Designing a nanobody against a Hyphomonas BLUF domain-containing protein

Target sequence: MFRLIYVSTAKFGLAETDLSNILEEATTANAQRGITGALLFNGLNFLQLLEGEQRDVRETYQRIVRDPRHTSVVTILQEDADERVFPDWSMQLKARPSTANPDFGDGTDFSDVTGRGMPEHLSRIFGNFDTLKG

Starting nanobody: EVQLLESGGGEVQPGGSLRLSCAASGFTDEIILMSWYRQAPGKQREWVSTIFTDGEAHYAESVKGRFTISRDNAKNTLYLQMSSLRAEDTAVYYCAALVVNYRGYNLVLYWGQGTLVTVKP

A model of the two together, with the target as the first chain:
Amino acid sequence: MFRLIYVSTAKFGLAETDLSNILEEATTANAQRGITGALLFNGLNFLQLLEGEQRDVRETYQRIVRDPRHTSVVTILQEDADERVFPDWSMQLKARPSTANPDFGDGTDFSDVTGRGMPEHLSRIFGNFDTLKG
Amino acid sequence: EVQLLESGGGEVQPGGSLRLSCAASGFTDEIILMSWYRQAPGKQREWVSTIFTDGEAHYAESVKGRFTISRDNAKNTLYLQMSSLRAEDTAVYYCAALVVNYRGYNLVLYWGQGTLVTVKP
């Protein structure tokens, strides 16, 4: 099992329909490749965890890097893992409204993601992402 | 003013060793991890290694067993001990820090200016 986490900056003016399209595309593609994970959007940045076979994750990441709906895509870490953090999620998108995008999301916080039993180092990344106010 | 300043780059023979340093200063927000990246001529910047404040370290497959990341939390200094260097390791090496920005809503990645490592043929 291989896991990759990246952070990126959403393009200016990202619309709610862009988020819906991202989720639908990622869910379909990830299911076909045996990739699971979560995608968080706090109004300015994306934070994503991808897990699966190394080749599949790396190929998926290369497509993500080229996606025009964000910029400044940066790997935070890569690791081998014994178990998936999100075995049931081809991809889950959690979005929070922000000053720049006040109408995004349904008001859901990130607790469904941060409340999972995950390794401590991942909790530090995702927990800090969740502490920000929109 | 936040700054990351890399040092320790230079020329080395294949199989040689170098130690890179990155001094972090001016950070008032919490640094949750620090990383090394590298960029070879004509290539995209690639991730090399990440270390968390508790010392947990992660490495790209291409450098596992040859590179060791470490940090001195008291000095906010990041290190990369590089050994068994190969021509493919020739690159500008960048230090980065991932910081919680409570005013700006987000995690922010700060970059150093880089230090050149050249492994001679």

The site on this BLUF domain-containing protein from Hyphomonas combines strand, helix and loop. The nanobody's framework and CDR2 lie along the target strand from V74 to D80, where binder Y37, W47 and T50 hydrogen bond to the backbone. CDR2 also meets a helical face carrying target H121, R124 and I125, while CDR3 reaches target N42, L44, N128, F129 and L132.

Numbering is sequential along each chain and follows no antibody scheme. Each candidate is made by editing the parent sequence, meaning the best nanobody so far. All structures and binding outcomes here are computed, not measured, and may be mistaken.

1. Changing F to L at position 52 and E to L at position 56 ranks far worse than the parent sequence. Binder F52 rests against target L77, H121 and I125, whereas the smaller leucine only grazes I125. Binder L56 still touches target H121 but cannot keep the hydrogen bond, and the nanobody shifts on the site.

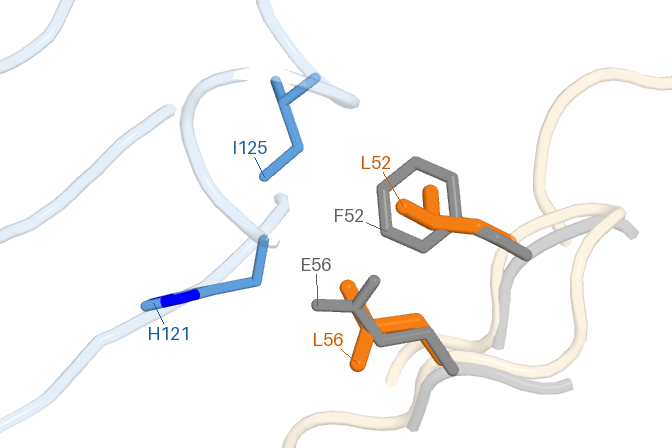
F to L at position 52 and E to L at position 56 near target H121 and I125, with the old binder laid onto the new pose (old side chains gray, new orange, target blue). These views use one predicted model apiece and draw its polar contacts as dashes; the description keeps to bonds found in a majority of the models.

2. With T to I at position 50 and E to N at position 56, the candidate ranks far worse. It cannot be placed reliably on the target. Isoleucine lacks the hydroxyl that binder T50 offers the backbone of target I76, and asparagine may fall short of target H121.

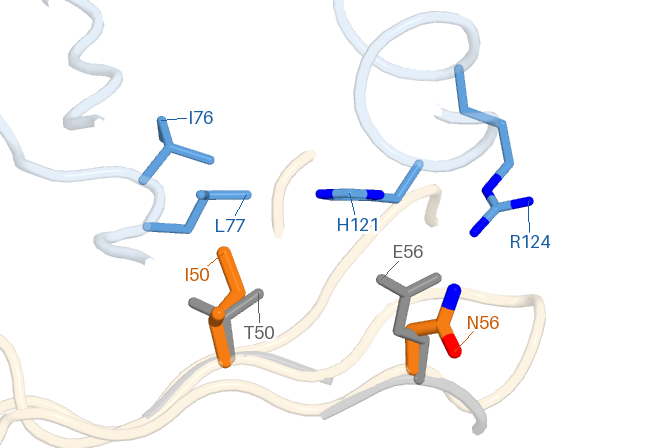
T to I at position 50 and E to N at position 56, laid onto the parent's pose beside target I76, L77, H121 and R124.

3. Pairing H to Q at position 58 with L to F at position 98 also ranks far worse, leaving the binding geometry uncertain. In the parent, binder H58 hydrogen bonds to target E79 and leans on H121, while binder L98 meets target I76. Either the lost imidazole or the added bulk could be responsible.

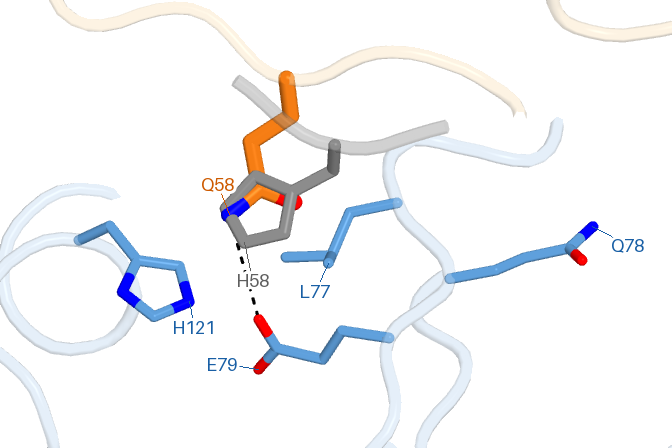
H to Q at position 58, with target L77, Q78, E79 and H121.

4. The edits D to Y at position 54 and E to V at position 56 rank far worse, and no dependable complex emerges. They remove the carboxylates that form a salt bridge with target R124 and a hydrogen bond with target H121, suggesting that this helix prefers acidic partners.

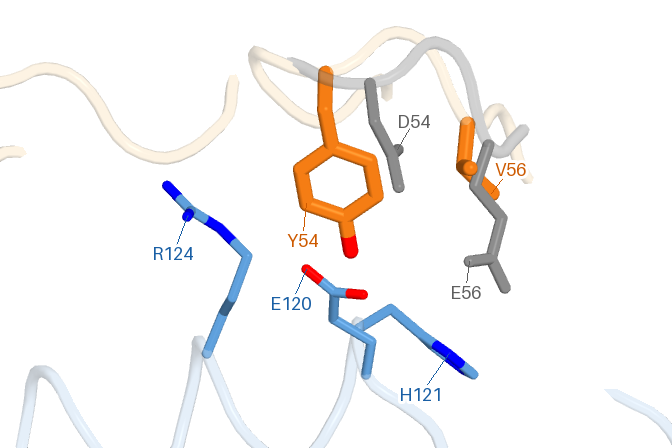
D to Y at position 54 and E to V at position 56, near target E120, H121 and R124.

5. A candidate carrying E to Y at position 56 and N to V at position 106 ranks worse. The tyrosine lies against target R124 and gives up the hydrogen bond to H121, while the valine keeps target L44 but loses L132. The nanobody shifts, and binder W47 loses its hydrogen bond to the target strand.

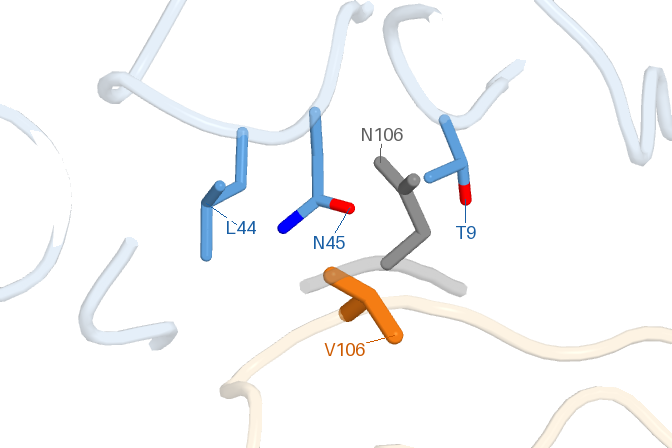
N to V at position 106 near target T9, L44 and N45, with the old binder laid onto the new pose.

6. On its own, H to E at position 58 ranks far worse. There is no trustworthy structure to inspect, but the edit replaces a hydrogen-bonding partner of target E79 with a like charge. Repulsion is plausible, as is a cost from losing the ring against target H121.

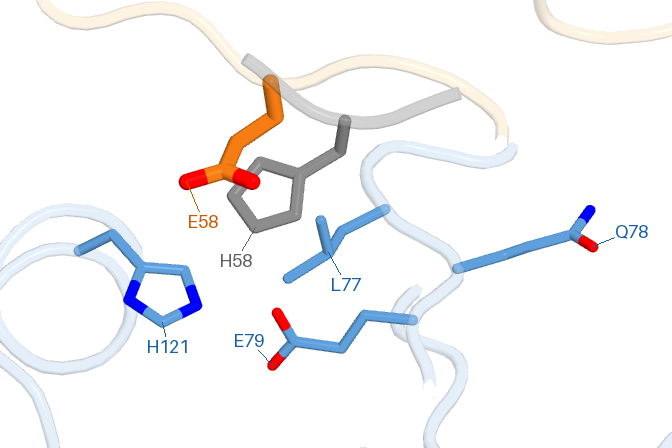
H to E at position 58, with target L77, Q78, E79 and H121.

7. Combining Y to G at position 105 with L to F at position 109 ranks better, and both edits enter the parent sequence. Where leucine met only target V74, phenylalanine spans the hydrophobic V7, V74 and I76. The glycine gives up target L44, keeps its backbone hydrogen bond to target N42 and adds one to the backbone of target G134. Binder L107 also gains contacts with target V7, N45 and L132, so the benefit may be spread across the loop.

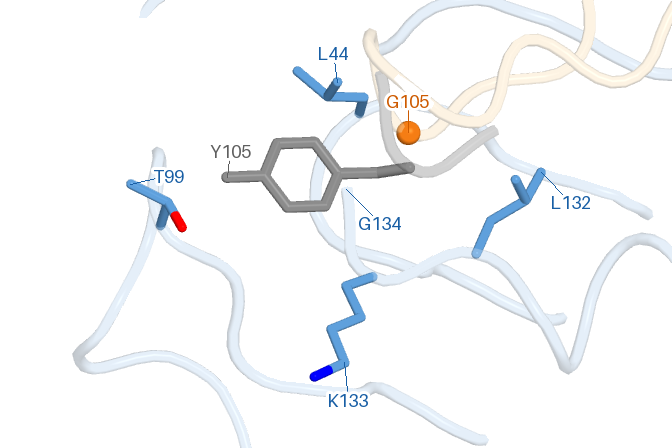
Y to G at position 105, with target L44, T99, L132, K133 and G134.

8. Next, S to A at position 35 with Y to F at position 102 ranks worse. Each edit removes a hydroxyl from a residue that only brushes the target, and neither replacement makes a lasting contact. Binder F109 loses target I76, but the contacts offer little further explanation.

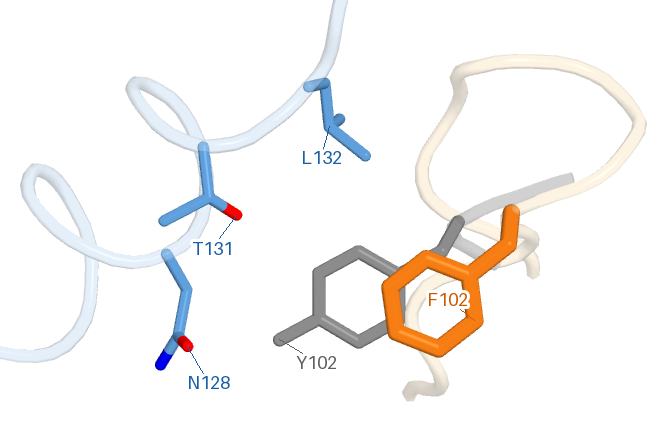
Y to F at position 102, near target N128, T131 and L132.

9. Editing F to Y at position 52 and V to N at position 100 ranks far worse, with no reliable placement. Both add polarity where nonpolar side chains were nestled: binder F52 among target L77, H121, R124 and I125, and binder V100 against target N128 and L132. Burying either polar group may be costly.

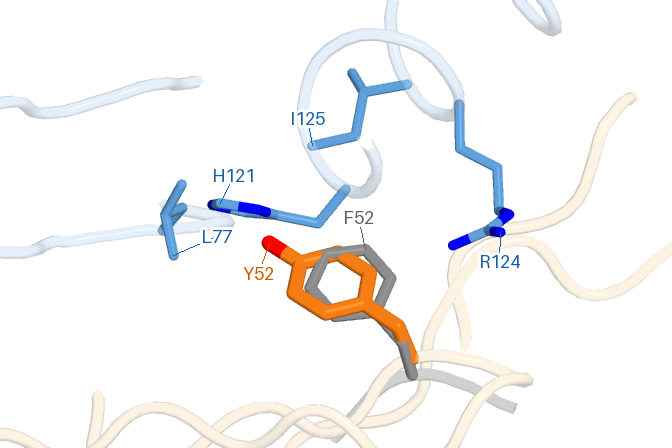
F to Y at position 52, among target L77, H121, R124 and I125.

10. The single edit G to D at position 104 ranks worse. Like the glycine, the aspartate only skims the target, but binder G105 loses its hydrogen bond to target N42, and binder L107 and F109 lose target V7 and I76, respectively. Glycine's backbone freedom may help seat CDR3.

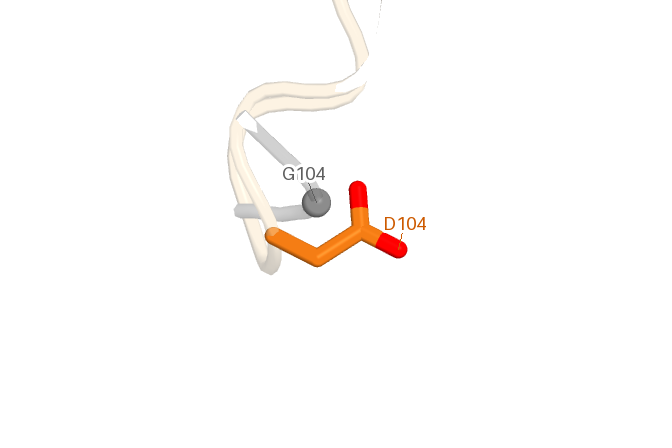
G to D at position 104, with no target residue close enough to draw.

11. Together, F to Y at position 52 and E to F at position 56 rank far worse. The complex is too uncertain to interpret. Phenylalanine cannot reproduce binder E56's hydrogen bond to target H121 or its salt bridge, in this parent, to target R124, and the tyrosine hydroxyl may add to the cost.

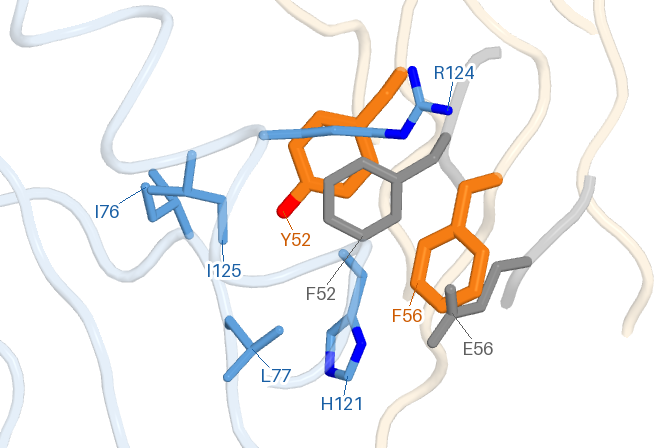
F to Y at position 52 and E to F at position 56, with target I76, L77, H121, R124 and I125.

12. With E to D at position 56 and F to P at position 109, the ranking is worse. The shorter acid keeps the salt bridge to target R124 but loses H121. Proline touches target S72 and V74 without reaching V7 or I76, so either edit could contribute.

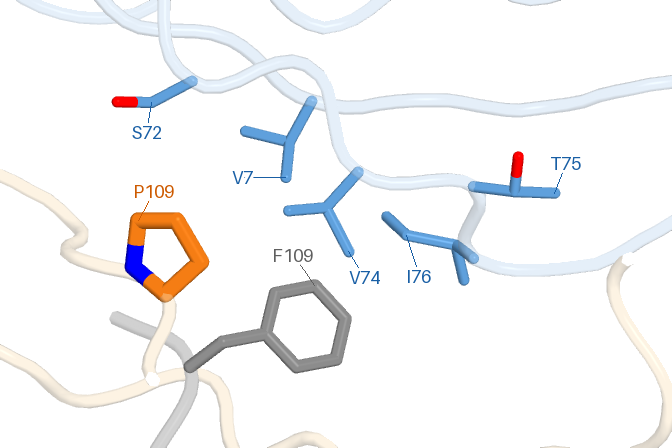
F to P at position 109, with target V7, S72, V74, T75 and I76.

13. Made alone, E to T at position 56 ranks worse. The glutamate engaged target H121 and R124, whereas threonine holds no consistent contact. This isolates position 56 and suggests that its reach and charge are useful.

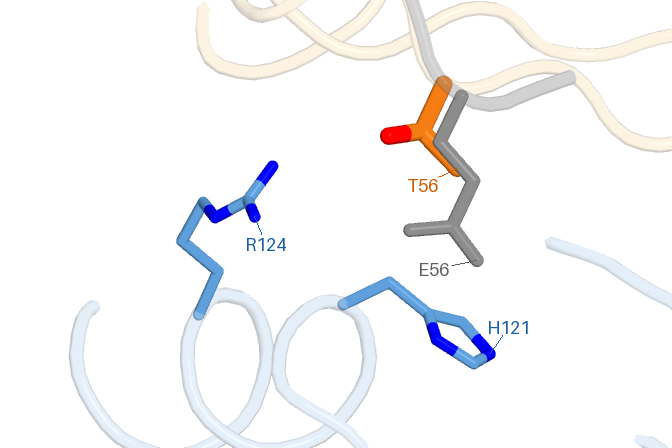
E to T at position 56, beside target H121 and R124.

14. The candidate with F to H at position 52 ranks far worse and finds no convincing fit. Histidine keeps a flat ring but is smaller and more polar, which probably suits target L77 and I125 poorly.

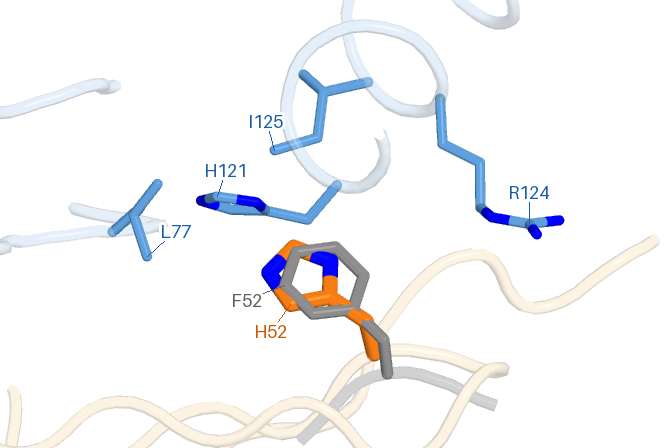
F to H at position 52, among target L77, H121, R124 and I125.

15. Changing I to L at position 32 ranks better and is carried forward. Isoleucine touched target N128, and leucine adds target R124 and I125. The side chains are the same size, so moving the branch farther from the backbone seems to improve the fit against the helix.

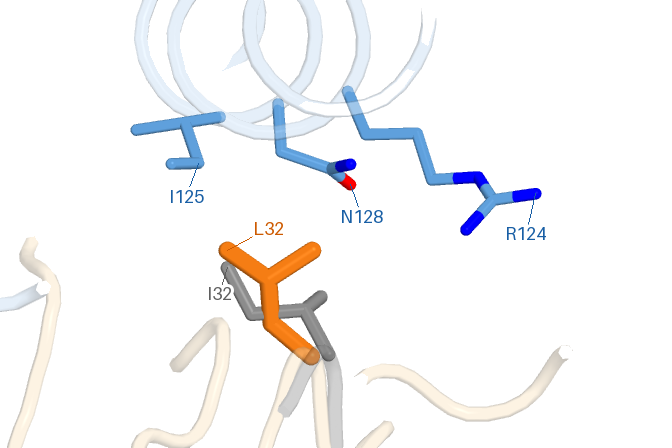
I to L at position 32, with target R124, I125 and N128.

16. Taken alone, F to V at position 109 ranks far worse. Valine retains target V74 but loses V7 and I76. Binder L32 also loses its added helix contacts and binder W47 its strand hydrogen bond, suggesting that the large ring helps seat the whole nanobody.

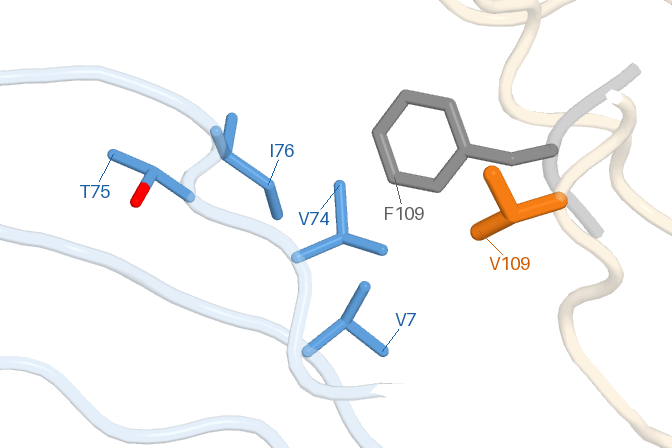
F to V at position 109, with target V7, V74, T75 and I76.

17. The combination of F to Q at position 52 and E to Y at position 56 ranks far worse, and its orientation on the target is unresolved. It removes both the nonpolar ring and an acid facing the target helix, and their effects cannot be separated here.

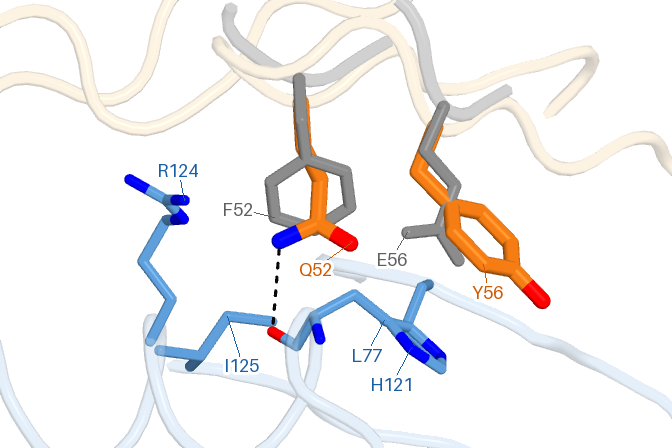
F to Q at position 52 and E to Y at position 56, near target L77, H121, R124 and I125.

18. Introducing E to F at position 30 and L to F at position 107 ranks better, and both are kept. Binder F107 retains leucine's contacts with target V7, F129 and L132 and its backbone hydrogen bond to target N45, while adding target L47 and N128. Binder position 30 only grazes target N128 either way. Fuller packing in this largely hydrophobic patch is a plausible reason, though neither edit is tested alone.

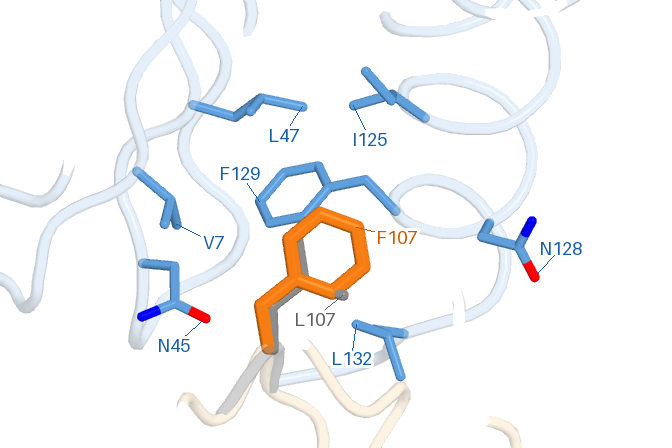
L to F at position 107, with target V7, N45, L47, I125, N128, F129 and L132.

Candidate 18 is the best overall. Carrying F30, L32, G105, F107 and F109, it ranks far better than the starting nanobody, and its interface is predicted with confidence.

Final nanobody: EVQLLESGGGEVQPGGSLRLSCAASGFTDFILLMSWYRQAPGKQREWVSTIFTDGEAHYAESVKGRFTISRDNAKNTLYLQMSSLRAEDTAVYYCAALVVNYRGGNFVFYWGQGTLVTVKP

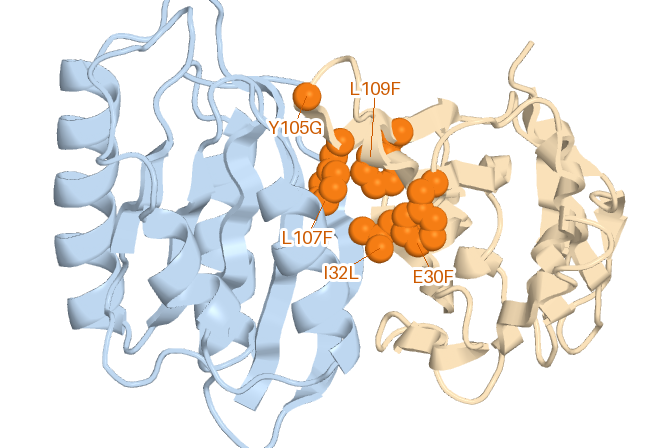
The final complex, with the target pale blue, the binder pale orange and side chains that differ from the start as orange spheres.

Against this target, the predictions favor large hydrophobic CDR3 side chains over the patch formed by target V7, L47, V74 and F129. Binder F109 has direct support, since valine there ranks far worse, while F107 is supported only together with F30. Leucine at binder position 32 suits the target helix, and glycine is preferred to aspartate at 104. The separate worth of binder G105 is unknown.

They also favor preserving CDR2: nonpolar, aromatic F52 against target L77 and I125, acidic D54 and E56 toward target R124, and H58 beside target E79 and H121. Single edits support binder positions 52, 56 and 58, whereas 54 changes only in a pair. Binder Y37, W47 and T50 supply hydrogen bonds to the target strand's backbone in both the starting and final models. For predicted binding, the things to avoid are a smaller or more polar residue at binder position 52, a shorter or uncharged one at 56, an acid at 58 and a small side chain at 109.